Changes to a minibinder against Mob1/phocein

The target was Mob1/phocein from Rhabditomorpha, with this sequence: MSEPSSSWCNPMAVSTLGSGNLRDALKLPPGEDKNEWLAVNIIDLVNQVRMVFGVLCESECTDSKCPSMTAHGRQYTWTSEGTLLNTSAPQYIDLSLTACQNNVDDENVFPSEIGKQFPTDFEERCQAIMRRLFRIYAHVYFAHVNHFKAIKALAHLNTSFKQFVLFANQFQLLNKEETEPLREIIENLISFS

The starting minibinder had this sequence: MKKEEKLDFLEEFAELLEDNKDRRYEFLKFLRRNKTKFFDDDDDDFDFIADLFESFMKKKKKK

The predicted pose of the binder on its target:
Amino acid sequence: MSEPSSSWCNPMAVSTLGSGNLRDALKLPPGEDKNEWLAVNIIDLVNQVRMVFGVLCESECTDSKCPSMTAHGRQYTWTSEGTLLNTSAPQYIDLSLTACQNNVDDENVFPSEIGKQFPTDFEERCQAIMRRLFRIYAHVYFAHVNHFKAIKALAHLNTSFKQFVLFANQFQLLNKEETEPLREIIENLISFS
Amino acid sequence: MKKEEKLDFLEEFAELLEDNKDRRYEFLKFLRRNKTKFFDDDDDDFDFIADLFESFMKKKKKK
């Protein structure tokens, strides 16, 4: 691709919706526990990514159309018990969302009981989940953005990803190297917020 | 759930963050405390969450 994201970024820059108060909405509310706020927003973002991918999974993101997990020149491989697995994109994404859900469902990581403390490594667990979700967004933008445009859902995708990026920035959950595959899209989404 | 229904839910739920973040936060806390899970093995789990959300919002909207 000679300019893989520039022509895609122009239409996406005008497709986001909202009043521009999204950053304020994602700030930790006064008096609320930081880990509880992280937990509810991480769960929300896992569900949003599941829904975004659910639009694609049976017809657009298939083993034949996406035989490997790729995004903007990167190929992601899944590691299971120290072994690298070659997966299609839908296989990778299913494994990745399952791993995220397993963390969310683990009472020792995301306790649901009032008064039970989060683990001391909770923020690292949040960062790992955000990294997994980012890769899914990256594949979707790289391989499937035209489908979202064709079904008139590009604004929905951009709004979900904008929420994801602003939340990650608010709490320093991703670094610059991890987000480089979507750098231009991120810059355009943030500059128009 | 059909693609259109998934997109409608995505839109409604995202809009609450700017329009009614306290209500949205209460719903998310409710899901956590009741150990409600999100799965993608069938649309049934997604439909359950979408139905629960609509029921939760109707209860407040009709006040």

All structures and all shifts in binding described here were computed, and none was checked by experiment.

Trial 1 made the changes L7K, L10F, L28V and R33E, and the complex was predicted to be far looser than with the starting design. Binder L7 and L10, in helix 1, had rested against target residues including V55 and M51, while L28, in helix 2, met target V40 and D44. The variant could not be placed reliably. Disturbing these leucines may have spoiled the packing, but no single change could be blamed.

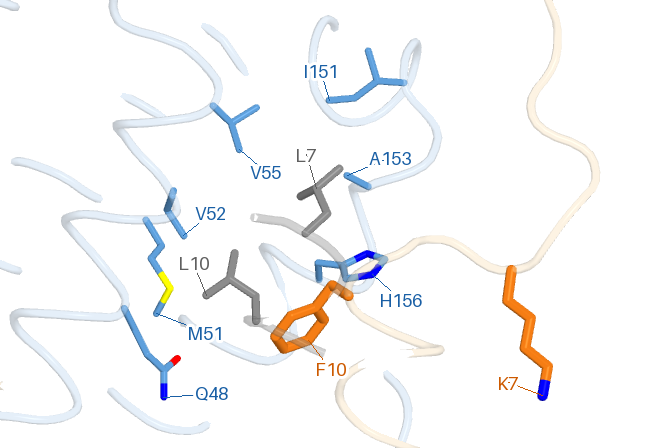
L10F and L7K are overlaid on the earlier pose near target M51, V55 and H156, with old side chains gray, new ones orange and target residues blue. These views use one predicted model apiece and draw its polar contacts as dashes; only those that persist from model to model count as bonds in the text.

In trial 2, the F13H variant's predicted affinity for the target increased. The helix 1 phenylalanine had simply leaned on target D44, whereas histidine hydrogen-bonded to both D44 and Q48 of the target. A ring with polar nitrogens probably suited this polar patch better than a hydrocarbon ring did. The variant became the running best.

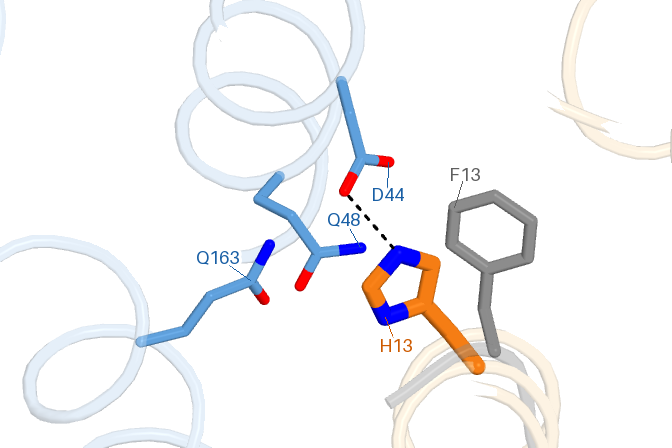
F13H is shown with target D44, Q48 and Q163.

In trial 3, modelled binding after R24M remained comparable. The helix 2 arginine had made a hydrogen bond to target N41 and a salt bridge with target D44, while methionine found no lasting partner. Those bonds may have added little overall, since polar groups must shed water to pair. The running best kept R24.

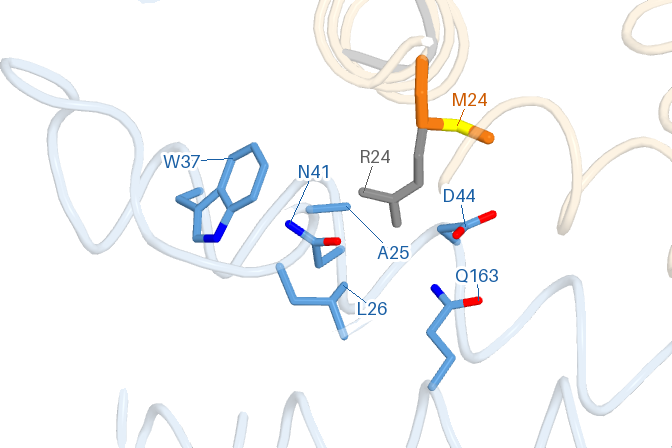
R24M is shown with target W37, N41 and D44.

Trial 4 combined K6E, L7I, K29E and R32K, and the mutant looked like a large step backward in predicted binding. Binder K6 had hydrogen-bonded to the backbone of target G54, and binder R32 had linked target E36 and the P111 backbone. No dependable complex emerged. The charge reversals or the loss of arginine's branched bonding group might explain this, and all four changes were dropped.

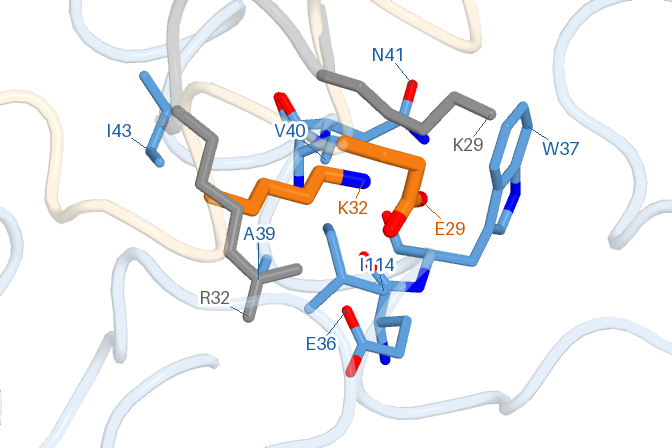
R32K and K29E are overlaid on the earlier pose near target E36, V40 and I114.

In trial 5, the binder bearing K3L was predicted to form a tighter complex than the running best. Near the start of helix 1, lysine had lain against target V55; leucine settled on target I151 instead. An uncharged, greasy side chain plausibly suited this nonpolar patch. K3L joined F13H in the running best.

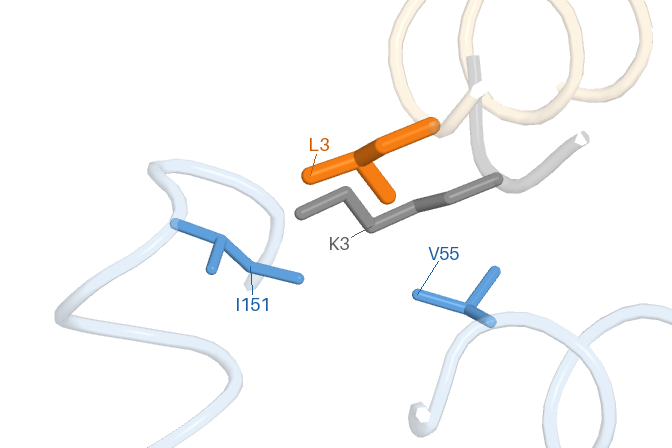
K3L is shown with target V55 and I151.

In trial 6, the predicted affinity of the variant with L10N, E11I, E18D and K21Y decreased sharply. Binder L10 had touched target M51 and H156, E11 and E18 had hydrogen-bonded to target H156 and S19 respectively, and K21 had paired with target D24. The new arrangement was too uncertain to read, though a polar asparagine beside target M51 was one possible cost. Nothing was kept.

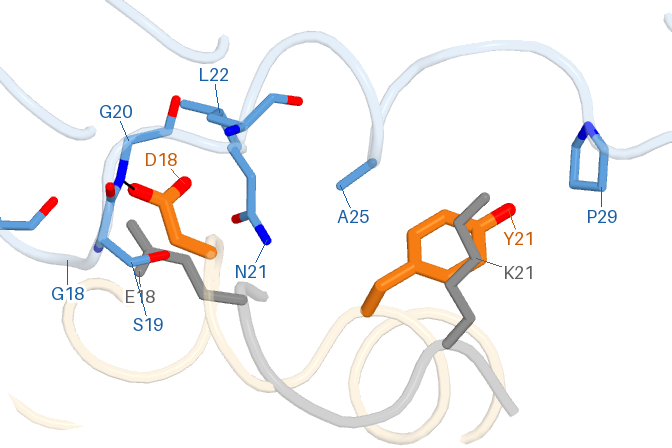
E18D and K21Y are shown with target S19, L22 and A25.

In trial 7, computed binding after L17M, K21E, F27A and T36I deteriorated. Methionine kept leucine's contacts with target L22 and Q163 and added L26. Binder F27 and T36 had only grazed the target, and their replacements made no stable contact. Binder E21 lost lysine's salt bridge with target D24, so bringing like charges near each other may have contributed. The running best stood.

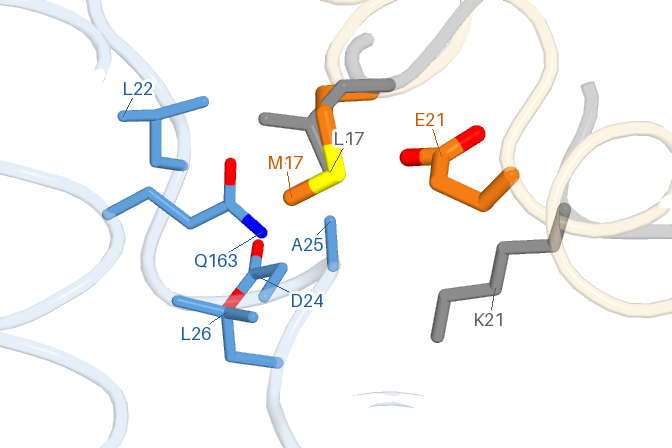
L17M and K21E are shown with target L22, D24 and L26.

Trial 8 introduced E11Y, H13D, L17Q and F46Y, which the prediction made a major setback. Binder H13 had bonded to target D44 and Q48, and F46, in helix 3, had covered part of target M51. Aspartate at position 13 could have repelled target D44, but with several changes and no trustworthy structure this remained a guess. The set was discarded.

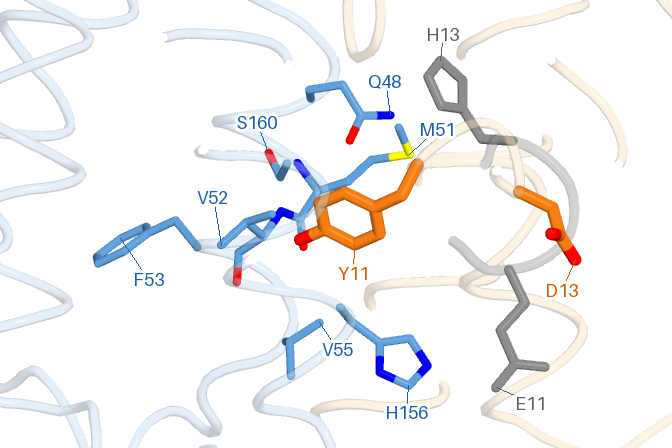
E11Y and H13D are overlaid on the earlier pose near target Q48, M51 and H156.

In trial 9, the complex with L3Q, L7A, R24Y and Y25E was expected to be much looser. The two binder leucines had covered target I151, V55 and A153, and binder Y25 had lain against target E32 and W37. The variant found no convincing placement, perhaps because it gave up nonpolar surface and brought an acid toward target E32. It was not carried forward.

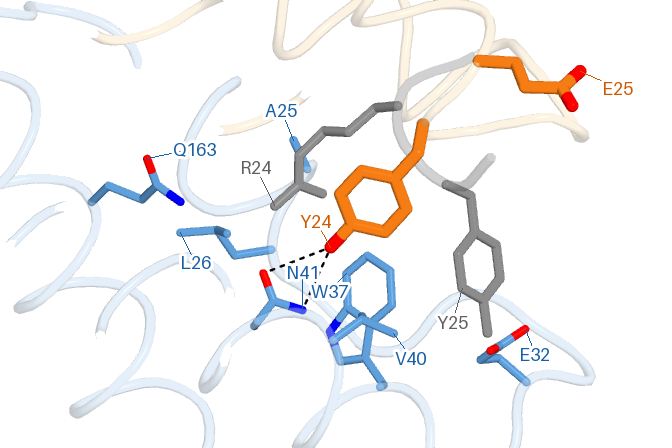
R24Y and Y25E are shown with target E32, W37 and N41.

In trial 10, the E18Q variant's predicted affinity was maintained. The helix 1 glutamate had hydrogen-bonded to target S19 and G20. Glutamine bonded to the backbone of target L17 and G20 and still touched target L22, suggesting that this loop did not need a charged partner. E18 stayed.

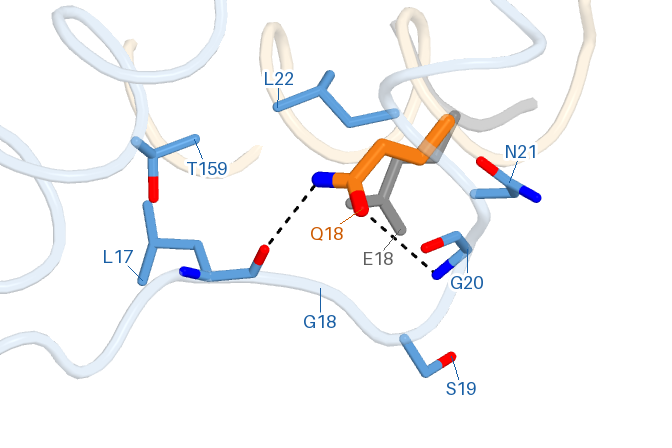
E18Q is shown with target L17, S19, G20 and L22.

In trial 11, modelled binding after E11Q remained about the same. Glutamine stayed against target L17 but lost glutamate's hydrogen bond to target H156. The backbone of binder L7 picked up a bond to that histidine, which may have compensated. The running best retained E11.

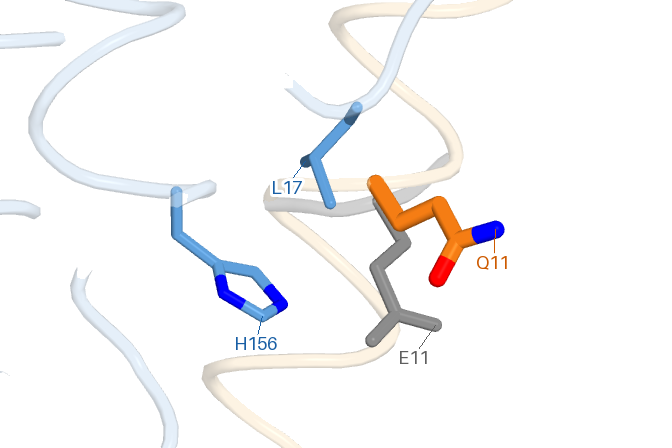
E11Q is shown with target L17 and H156.

Trial 12 combined L17T, Y25F, D45V and I49V, and the mutant looked like a large improvement in predicted binding. Threonine largely withdrew from target L22 and Q163, where leucine had rested. Binder F25 gave up tyrosine's hydrogen bond to target E32 but lay against target E32, W37 and now V40.

In helix 3, V45 traded aspartate's salt bridge with target R50 for packing across target N47, R50 and M51, while V49 kept target N47 and M51 and let go of R50. Binder K21 also gained bonds to the backbone of target D24 and K27. Better nonpolar fit may explain the gain, although no change was tested alone. All four entered the running best.

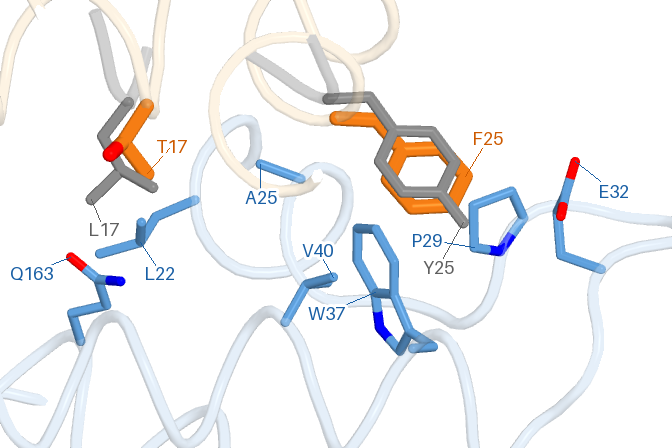
Y25F and L17T are shown with target L22, E32, W37 and V40.

In trial 13, the binder bearing T17N was predicted to form a far looser complex. Threonine had only brushed the target, whereas asparagine touched target L22 and hydrogen-bonded to target Q163. Meanwhile, binder K21 lost its packing against target P29 and W37, and binder D42 left target G54. The new local contacts may have come at the price of a poorer fit elsewhere. T17 was kept.

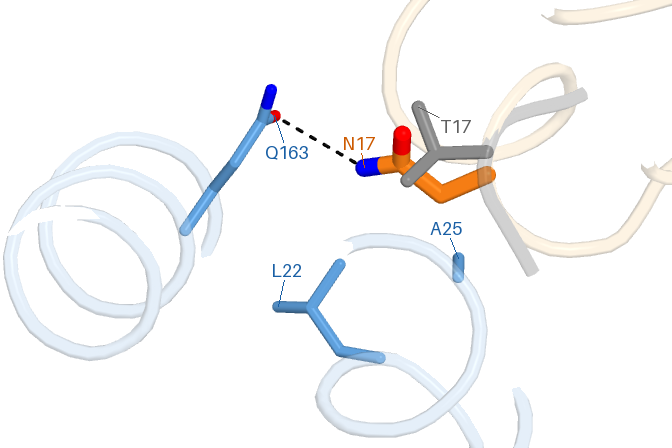
T17N is shown with target L22, A25 and Q163.

In trial 14, the K35W variant's computed affinity decreased. This loop lysine had nestled among target I43, V104, F110 and S112, bonding to the V104 and F110 backbones and pairing with target E107. Tryptophan lay against target N47 and Q101 instead. The site apparently suited a slender chain with a positive tip, and K35 remained.

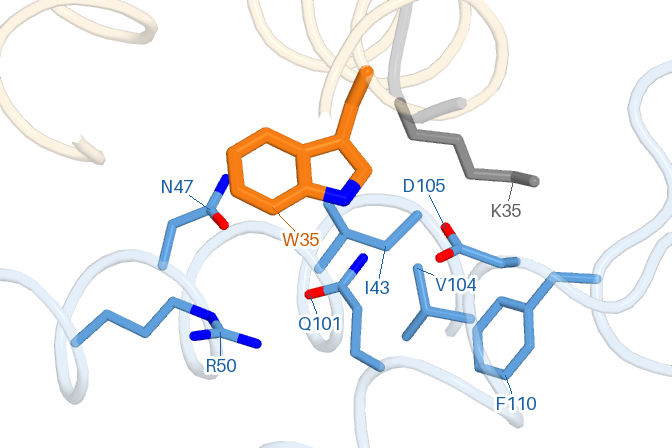
K35W is shown with target N47, Q101, V104 and F110.

In trial 15, predicted binding after T17L, K21S, R24K and R33E deteriorated greatly, leaving no reliable structure. Binder K21 had reached the backbone of target D24 and K27, which serine may have been too short to do. Earlier designs had tolerated leucine at 17 and methionine at 24, and binder R33 had scarcely met target S112, but none of these changes could be ruled out. The running best was unchanged.

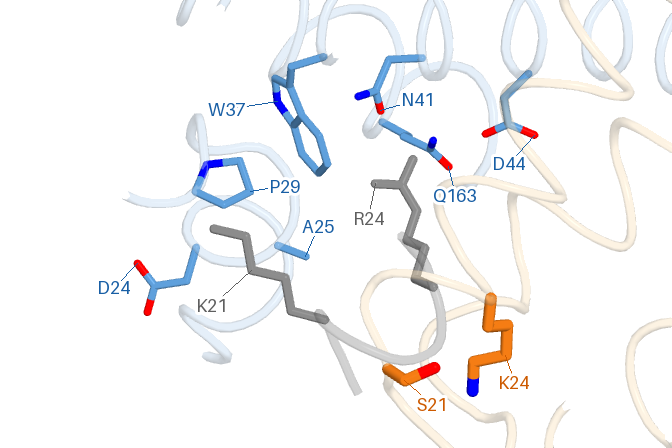
K21S and R24K are overlaid on the earlier pose near target D24, W37, N41 and D44.

Trial 16 brought L3Y, L7H, T17N and F46M, and in the prediction this mutant was a long step backward. Binder L3, L7 and F46 had covered the target's nonpolar I151, A153, V55 and M51; their replacements could not be located with confidence. T17N had already been very costly alone, so the result said little about the other changes. None was adopted.

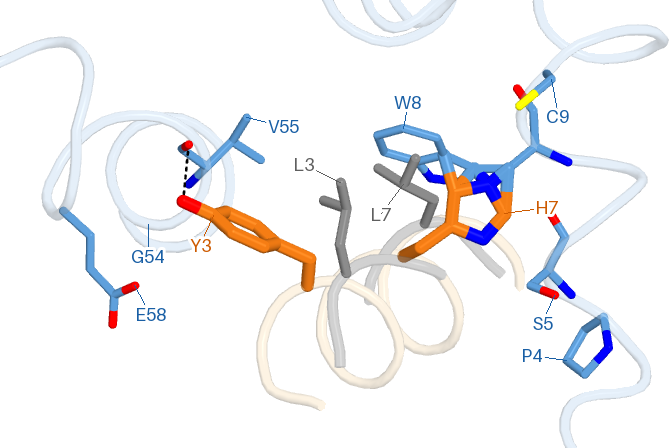
L7H and L3Y are shown with target W8, G54 and V55.

Trial 17 applied E18Q to the current running best, and the complex was predicted to be about as tight as before. Here glutamate had only rested on target L22. Glutamine added hydrogen bonds to the backbone of target L17 and G20, but the extra contacts brought no evident benefit. E18 again stayed.

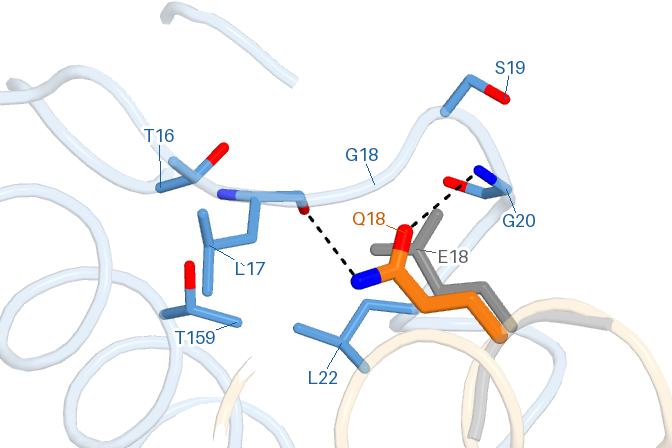
E18Q is shown with target L17, G18, G20 and L22.

In trial 18, the V45Y variant's predicted affinity fell steeply. Valine had fitted against target N47, R50 and M51, whereas the tyrosine variant had no credible bound position. The large ring probably did not fit where helix 3 approached the target, and V45 was retained.

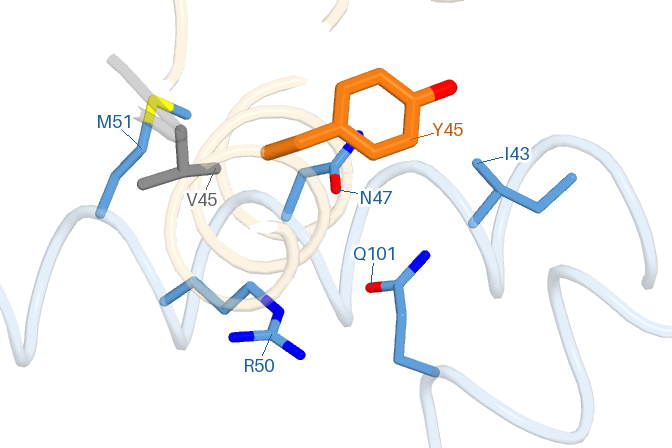
V45Y is overlaid on the earlier pose near target N47, R50 and M51.

The best design overall came from trial 12 and carried K3L, F13H, L17T, Y25F, D45V and I49V. It was predicted to bind far better than the starting design, with a confidently modelled interface. Its sequence was: MKLEEKLDFLEEHAELTEDNKDRRFEFLKFLRRNKTKFFDDDDDVFDFVADLFESFMKKKKKK

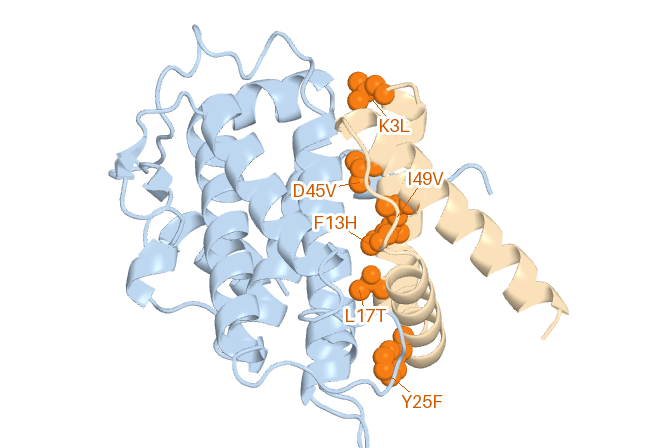
The whole final complex is shown with the target pale blue, the binder pale orange and the side chains that differ from the start as orange spheres.

Against this target, the predictions favored nonpolar cover for the surface around M51, V55 and I151, supplied by binder L3, L7, L10, V45, F46 and V49, with F25 and L28 meeting target V40. They also favored specific polar partners: histidine at binder position 13 for target D44 and Q48, and lysine at 35 for target E107 and the nearby backbone. Binder K21 and R32 made extensive contacts too, though they were changed only in combinations.

The predictions tolerated glutamine at binder positions 11 and 18 and methionine at 24. They disfavored asparagine in place of threonine at 17, bulky aromatics at 35 and 45 and, less certainly, polar replacements for L7 and L10 or acids facing target D24, E32 and D44.